# A nanobody against the helix and strand of a DUF1902 protein

The surface covered by this nanobody had two parts: one face of a helix and the edge of a neighbouring β-strand. Both belonged to a DUF1902 domain-containing protein from Kribbella, and the sequence used may be a single domain of it. Every structure and binding outcome here came from computation, not from experiment.

Target sequence: MKLKVRVVHYRCQGRDCWYADIDDADDRQPDDPFWFADGCRTQAEAITAACTQLAVLDQAVAAGTHPRRISETQSRTAAA

Starting nanobody: EVQVVESGGGLVQPGGSLRLSCAASGFTFSDGYSITGWYRQAPGNQHERVAIIFNDGNTEYPDSVKGRFTISRDNAKNTGYLQMNSLKSEDTAVYYCATFRLYSDSEIDYYWGQGTQVTVSS

Computed backbone of the complex, before any changes:
Amino acid sequence: MKLKVRVVHYRCQGRDCWYADIDDADDRQPDDPFWFADGCRTQAEAITAACTQLAVLDQAVAAGTHPRRISETQSRTAAA
Amino acid sequence: EVQVVESGGGLVQPGGSLRLSCAASGFTFSDGYSITGWYRQAPGNQHERVAIIFNDGNTEYPDSVKGRFTISRDNAKNTGYLQMNSLKSEDTAVYYCATFRLYSDSEIDYYWGQGTQVTVSS
Repeated sequence: MKLKVRVVHYRCQGRDCWYADIDDADDRQPDDPFWFADGCRTQAEAITAACTQLAVLDQAVAAGTHPRRISETQSRTAAA
Repeated sequence: EVQVVESGGGLVQPGGSLRLSCAASGFTFSDGYSITGWYRQAPGNQHERVAIIFNDGNTEYPDSVKGRFTISRDNAKNTGYLQMNSLKSEDTAVYYCATFRLYSDSEIDYYWGQGTQVTVSS
């Protein structure tokens, strides 16, 4: 599995805002990524958050663990 | 194929210094927008950004390393560096270099290596 980072700029209430997510490069589900951060105030903040989380997810993938999508983490305990 | 290889880790006493290198191949830092970062992970659930350098040369550090660590890039050598001074036992971790490349308005490819161990111990 190859992970893909997306960083999106948008305007919110007259200010610049940044969104980032991490998804499967070969099975993109933009509304259901593995991880996201929204409302970052700078591109640097969004990139930094995504990079930090990517370290966690990429290690899990290398170890043979399939990352869970955000819809899959509802009602689940930290058992996996 | 794009590759990133870390080097320069090792065993050092508290107060010592190390310089880590991050050699990139398969792309050139100056061919568009790229960002280089150093991250670390210690045993016991620690993963942390320790430095980032943006395409314009602007840098960011967390308080835990500010004033002790310096990130830089040499675009001519296609290599990033992390100078670590005044090392403490808390700095013991595997250090990873990551490079992020912006291909479009909203998409970033990432590359990083297998890490280099830094151990600060008396």

Residues are numbered sequentially along each chain, not by an antibody scheme.

In the starting model, the binder's CDR3 ran alongside the strand, with Ser106 and Ile108 making backbone hydrogen bonds to target Val7 and Val5. Along the helix, binder Phe54 met target Ala44, binder Ile35 met target Ile47, and binder Tyr39 and Phe100 shared target Cys51. Farther along, binder Tyr110 and Trp112 both hydrogen-bonded to target Asp58. A script chose the substitutions, and each variant was built on the best design so far, the incumbent, and compared with it.

## The rim of the interface

Predicted affinity for the E60W/D105L variant went down. Binder Glu60 in CDR2 had only grazed target Thr48, and binder Asp105 in CDR3 had only grazed target Val7. With both acids replaced by hydrophobic side chains, the nanobody could no longer be placed reliably on the target. That left no new contacts to read, and neither substitution could be blamed alone.

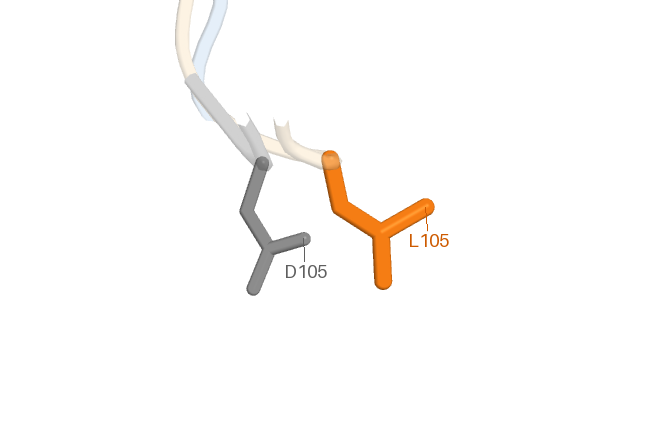
The D105L site has no target residue near enough to draw; close-ups show the old side chain in gray, the new one in orange and any target residues in blue. In every panel, a dashed line is a polar contact in that particular model; the text goes by what most predictions agree on, which may be fewer bonds.

D105F on the binder left predicted binding about flat against the incumbent. The phenylalanine skimmed target Val7 just as the aspartate had, so the large ring found little to lie against. Framework residue Gln46 picked up a contact with target Val56, without a clear benefit, and the variant was not kept.

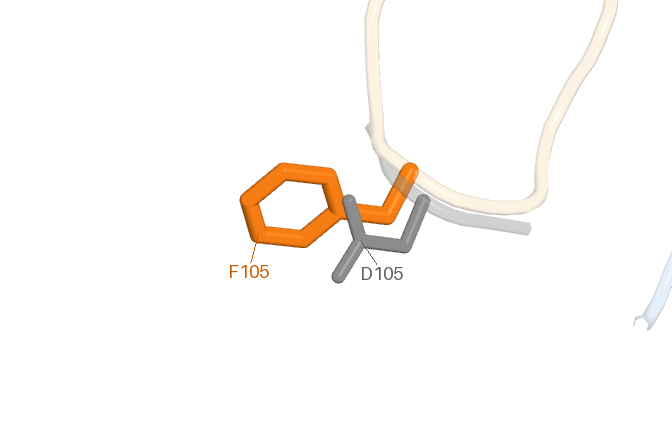
The binder's D105F substitution, with no target residue within drawing range.

Carrying D105S, the modelled complex appeared about as stable as the incumbent. Serine also did no more than brush target Val7. An acid, an aromatic ring and a small alcohol had now fared alike, suggesting that this side chain contributed little. Binder Tyr110 lost its hydrogen bond to the backbone of target Leu3 at no evident cost, and the starting design stayed in place.

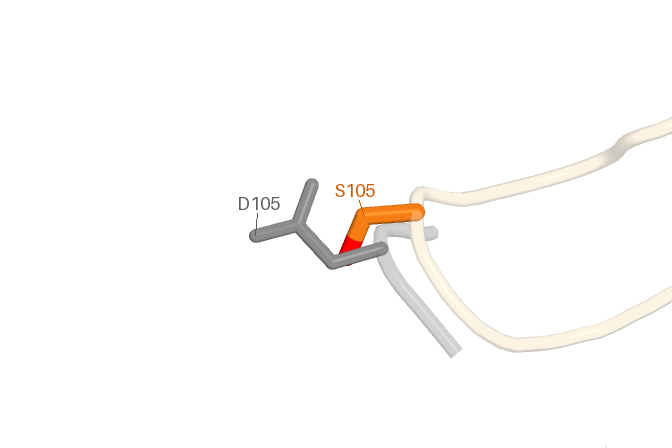
The binder's D105S substitution, with no target residue close enough to show.

For L102Q, the prediction came out worse than for the incumbent. Binder Leu102 in CDR3 had made only glancing contact with target Gln43, yet the glutamine variant yielded no dependable model of the complex. So light a contact did not explain the result. The leucine may have helped organize the loop in a way that a polar amide could not.

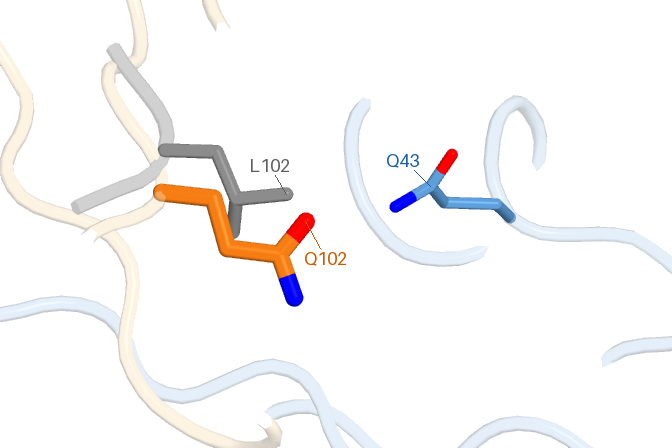
L102Q on the binder, beside target Gln43.

## Between the strand and the helix

The Y110I variant, set against the incumbent, was predicted to be a roughly equivalent binder. Binder Tyr110 had spanned strand and helix, resting on target Leu3 and Leu54 while hydrogen-bonding to the Leu3 backbone and to Asp58. Isoleucine, whose side chain cannot form hydrogen bonds, settled against target Leu54, Ala55 and Asp58. Its helix packing may have offset the lost bonds, but with nothing gained, tyrosine stayed.

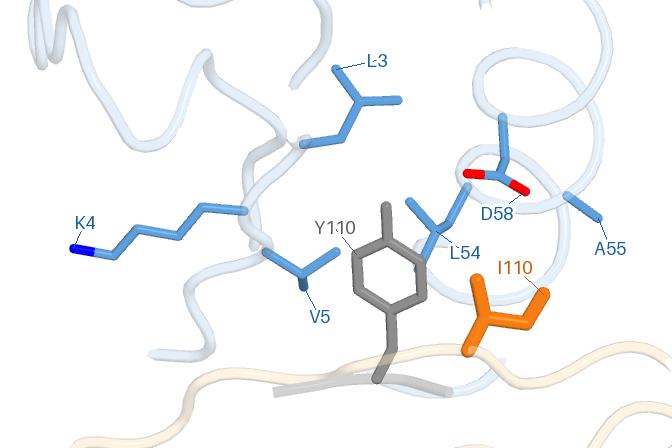
Y110I on the binder, with target Leu3, Lys4, Val5, Leu54, Ala55 and Asp58.

Computed binding placed Y110W above the incumbent. Tryptophan kept the packing against target Leu3 and Leu54 and a hydrogen bond to Asp58, gave up the bond to the Leu3 backbone, and reached target Val5. The indole probably suited this junction because it combines a broad nonpolar face with an NH donor. Nearby, target Ile47 lost contact with binder Ile108 and gained it with binder Phe54. Trp110 was carried forward.

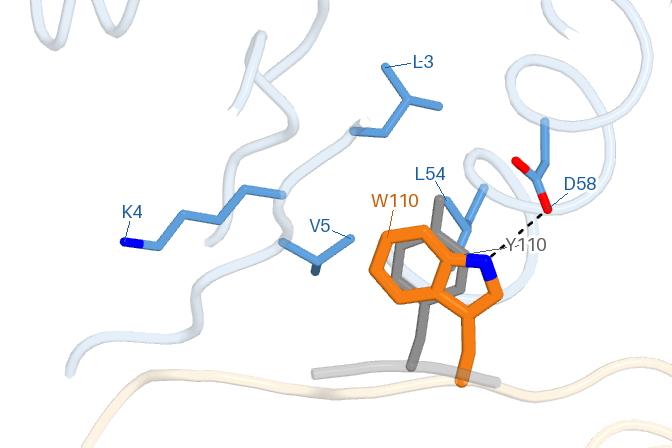
Y110W on the binder, with target Leu3, Lys4, Val5, Leu54 and Asp58.

## The helix face and the neighbouring loop

Predicted affinity for the I35V/F100N variant fell sharply. In the incumbent, binder Ile35 lay against target Ile47, and binder Phe100 covered target Cys51 and Leu54. The variant gave no reliable bound arrangement. Shortening one side chain and making the other small and polar plausibly stripped the cover from this hydrophobic stretch of helix, although the two effects could not be separated.

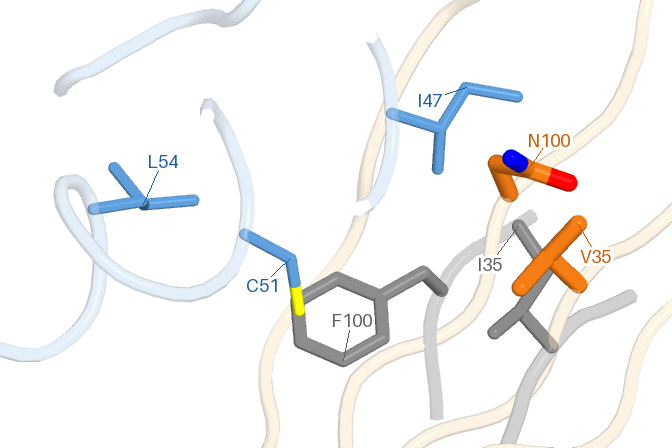
I35V/F100N on the binder, with target Ile47, Cys51 and Leu54.

S106G on the binder raised predicted binding over the incumbent. Ser106 had made a backbone hydrogen bond with target Val7 and leaned on target Val8. Glycine kept the bond and lost the packing, so the contacts alone did not explain the gain. Because glycine can adopt backbone angles that are difficult for other residues, it may have let the loop meet the strand with less strain. Gly106 joined Trp110 in the incumbent.

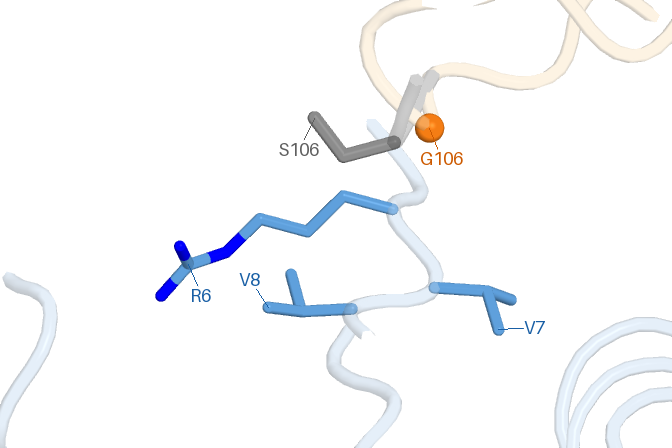
S106G on the binder, alongside target Arg6, Val7 and Val8.

With F54Y/F100L, the modelled complex appeared far less stable than the incumbent. Binder Phe54 had rested on target Ala44 and Ile47, and binder Phe100 on target Cys51. One substitution added a hydroxyl at a nonpolar contact, the other removed an aromatic ring, and no trustworthy placement of the binder emerged. Either change, or both, could have been responsible.

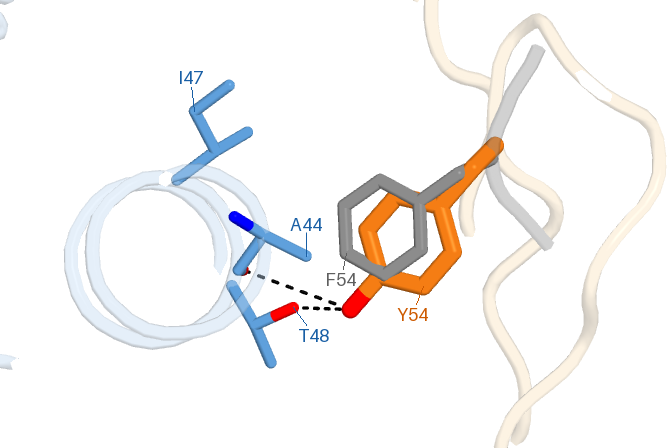
The F54Y substitution of this pair, with target Ala44, Ile47 and Thr48.

For E60D, the prediction was better than for the incumbent. Aspartate kept the negative charge at binder position 60 on a side chain one methylene shorter. Both acids only skirted target Thr48, so the contacts offered no explanation for the improvement. Asp60 was carried forward with Gly106 and Trp110.

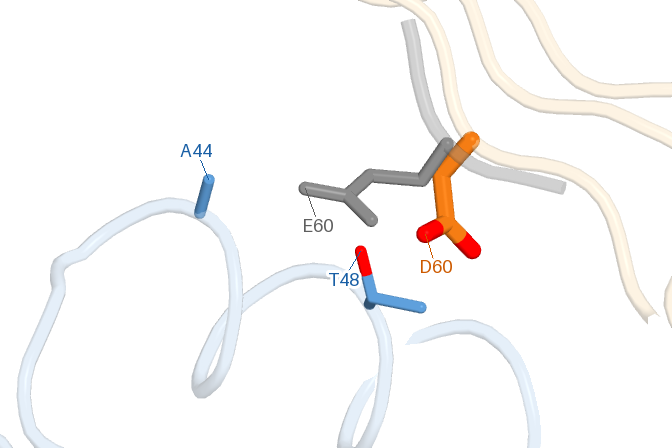
E60D on the binder, near target Ala44 and Thr48.

Set against the incumbent, the I52S variant was predicted to be a much weaker binder. Ile52 in CDR2 had pressed against target Thr48, whereas serine held no lasting contact with the target. The losses spread: binder Arg49 gave up both its hydrogen bond and its packing with target Thr52, and binder Phe54 came away from target Ile47. The isoleucine's bulk therefore seemed to support its neighbours as well as cover the helix.

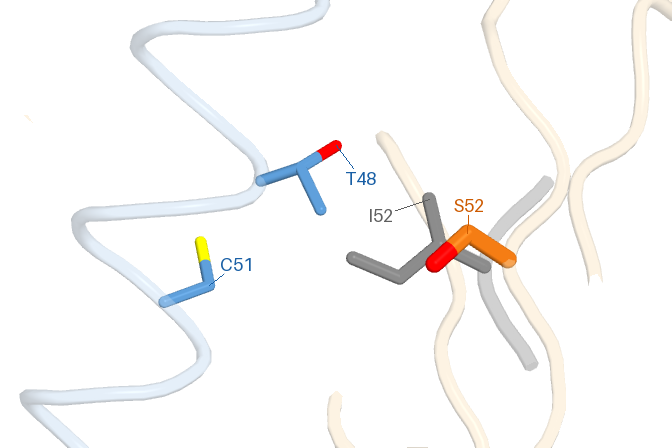
I52S on the binder, with target Thr48 and Cys51.

## Along the strand edge

Computed binding put G106M far below the incumbent. Methionine preserved the backbone hydrogen bond with target Val7 and added packing against target Val7 and Gln43, while binder His47 gained a hydrogen bond to target Gln59. These added contacts did not account for the drop. One possibility was that fitting a long side chain here cost the loop more than the packing returned.

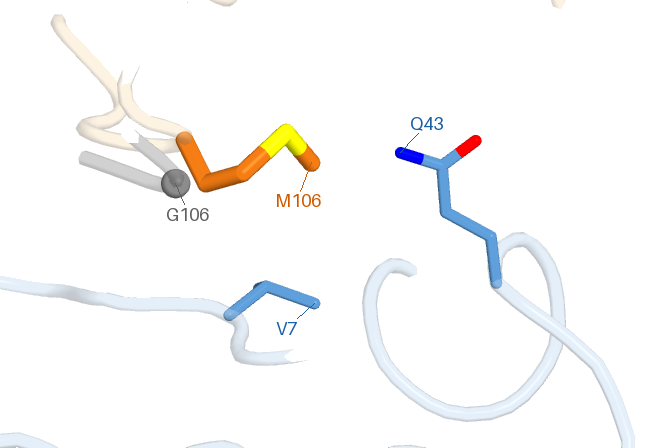
G106M on the binder, with target Val7 and Gln43.

Predicted affinity for the L102T/G106Q variant went down steeply. Binder Leu102 had lightly touched target Gln43 and Ile47, but threonine made no consistent contact. Binder Gln106 lay against target Val8 and lacked the backbone bond that glycine had made to Val7. Binder Trp110 also lost its packing with target Leu3 and its bond to Asp58, and binder Arg49 its packing with target Thr52.

In exchange, binder Ile108 reached target Val7, and binder Glu107 and Asp109 formed salt bridges with target Arg28 and Lys4, respectively. The pattern suggested that CDR3 had shifted to a less favorable position, though neither substitution was tested alone.

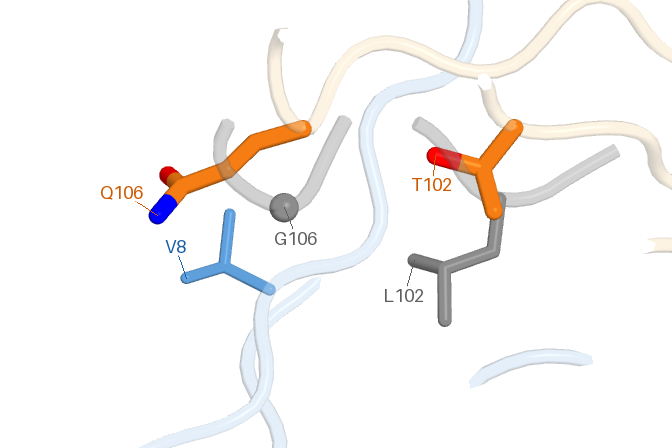
L102T/G106Q with target Val8, the old binder laid onto the new pose.

G106Y on the binder sent predicted binding far below that of the incumbent. Tyrosine hovered over target Val5 through Val8 with only faint contact, and the backbone bond to Val7 disappeared. Binder Arg49 again lost its packing against target Thr52. The likeliest reading was that position 106 served through its backbone, and that a bulky side chain interfered with the fit.

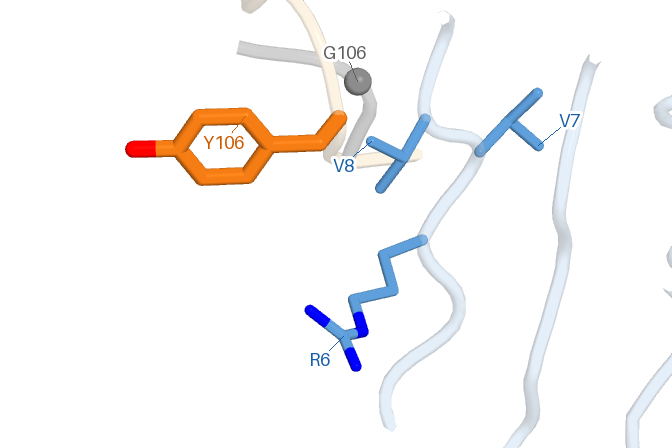
G106Y on the binder, alongside target Arg6, Val7 and Val8.

Carrying S104D/I108L, the modelled complex appeared more stable than the incumbent. Binder position 104 had no persistent target contact as either serine or aspartate. At binder position 108, leucine kept isoleucine's backbone bond and packing with target Val5, and elsewhere binder Leu102 settled onto target Ile47. Moving the side-chain branch away from the backbone may have eased the fit, or the aspartate may have influenced the loop's shape. Neither could take sole credit, and both were carried forward.

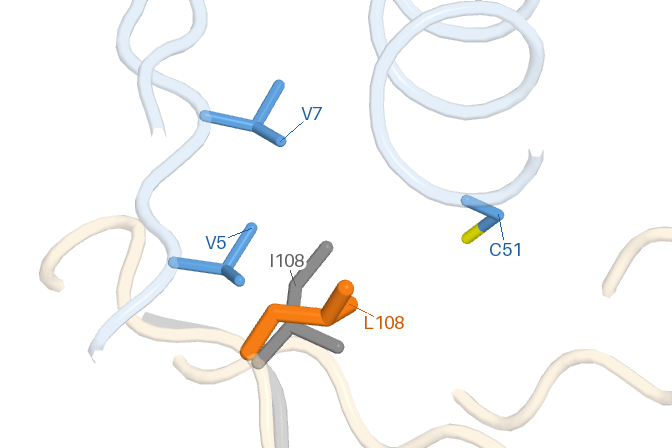
The I108L substitution of this pair, with target Val5, Val7 and Cys51.

For L108V, the prediction was far worse than for the incumbent. Valine retained the backbone bond and packing with target Val5 and also touched target Arg6. Binder Trp110 gained contact with target Lys4, while binder Arg49 lost its hydrogen bond to target Thr52. Valine is shorter than both leucine and isoleucine, and it may have drawn the binder toward the strand at the expense of the helix.

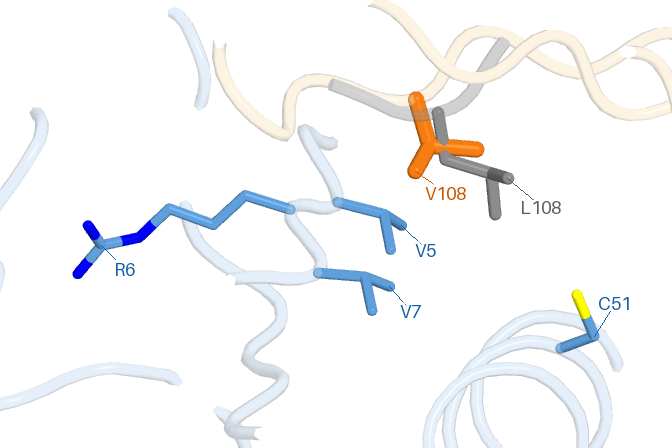
L108V on the binder, with target Val5, Arg6, Val7 and Cys51.

## CDR1 and the aromatic contacts

The T36I variant was predicted to bind about as well as the incumbent. Position 36 in CDR1 sat next to binder Ile35, but neither threonine nor isoleucine there engaged the target steadily, which probably explained the indifference. Binder Ile52 lost its packing against target Thr48 without a clear penalty, hinting that the earlier I52S result involved more than that contact. Thr36 was retained.

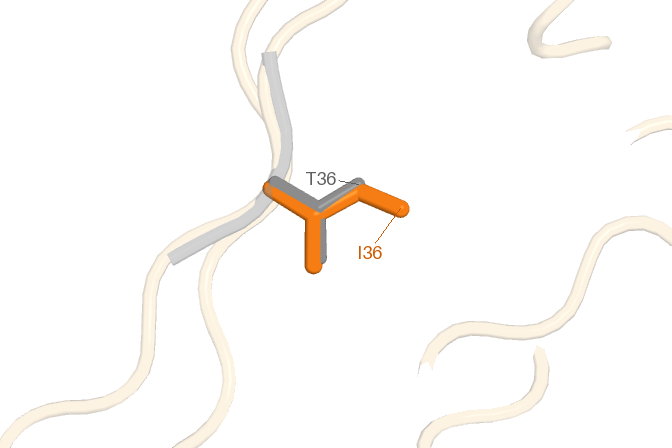
The binder's T36I substitution, with no target residue near enough to appear.

Computed binding placed F54Y, this time alone, far below the incumbent. Binder Phe54 had covered target Ala44 and Ile47. Tyrosine stayed on Ala44 and formed hydrogen bonds to its backbone and to target Thr48, but left Ile47. Binder Leu102 also left Ile47, moving to target Val7. Satisfying the hydroxyl apparently cost hydrophobic packing, and new hydrogen bonds often repay little because they replace bonds to water.

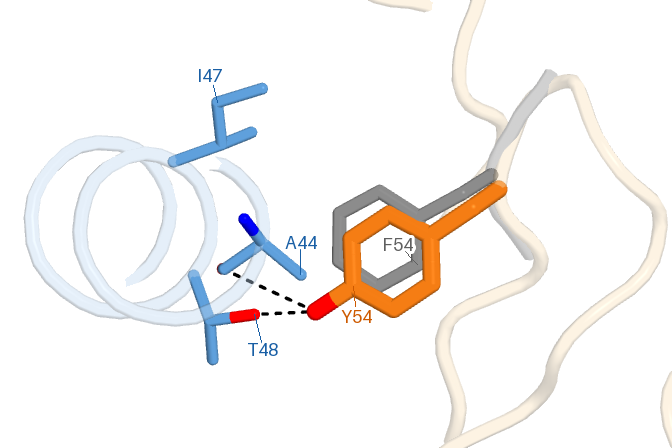
F54Y on the binder, with target Ala44, Ile47 and Thr48.

Predicted affinity for the W110F variant dropped a long way. Phenylalanine still lay against target Leu3, Leu54 and Asp58, but it neither reached Val5 nor hydrogen-bonded to Asp58. Binder Leu102 lost target Ile47, and salt bridges from binder Glu107 and Asp109 to target Arg28 and Lys4 did not compensate. Since isoleucine had earlier matched tyrosine without an Asp58 bond, tryptophan's advantage probably lay in its reach to Val5, alone or together with that bond.

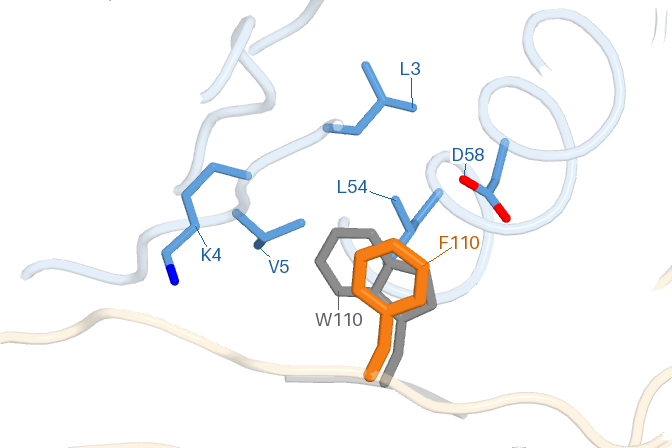
W110F on the binder, with target Leu3, Lys4, Val5, Leu54 and Asp58.

## The whole interface

The best design overall carried E60D/S104D/S106G/I108L/Y110W. It was predicted to bind far better than the starting nanobody, and its interface was modelled with confidence.

Final nanobody: EVQVVESGGGLVQPGGSLRLSCAASGFTFSDGYSITGWYRQAPGNQHERVAIIFNDGNTDYPDSVKGRFTISRDNAKNTGYLQMNSLKSEDTAVYYCATFRLYDDGELDWYWGQGTQVTVSS

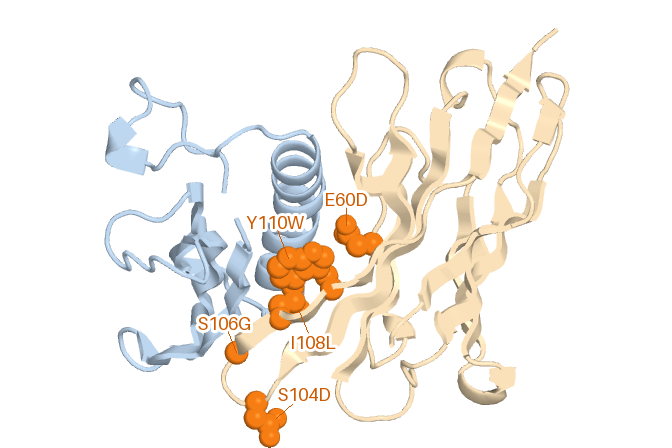
The whole final complex, with the target in pale blue, the binder in pale orange and the side chains that differ from the start as orange spheres.

Along the target's strand, the predictions favored backbone pairing with Val5 and Val7, supplied by a leucine at binder position 108 and a glycine at 106. Where strand met helix, they favored tryptophan at binder position 110, broad enough to cover target Leu3, Val5 and Leu54 while hydrogen-bonding to Asp58, as binder Trp112 also did.

On the helix, they favored hydrophobic cover: binder Phe54, Ile35 and Leu102 around target Ile47, binder Ile52 at target Thr48, and binder Phe100 on target Cys51, although positions 35 and 100 were only changed in paired substitutions. Binder Arg49 added a hydrogen bond to target Thr52. At the binder's rim, aspartate was preferred to glutamate at 60, while 36 and 105 tolerated the single substitutions tried.

The predictions argued against bulky side chains at binder position 106, smaller ones at 52 and 108, polar ones at 102, tyrosine at 54 and phenylalanine at 110. Extra hydrogen bonds and salt bridges did not rescue variants that loosened the hydrophobic packing or broke the backbone pairing with the strand.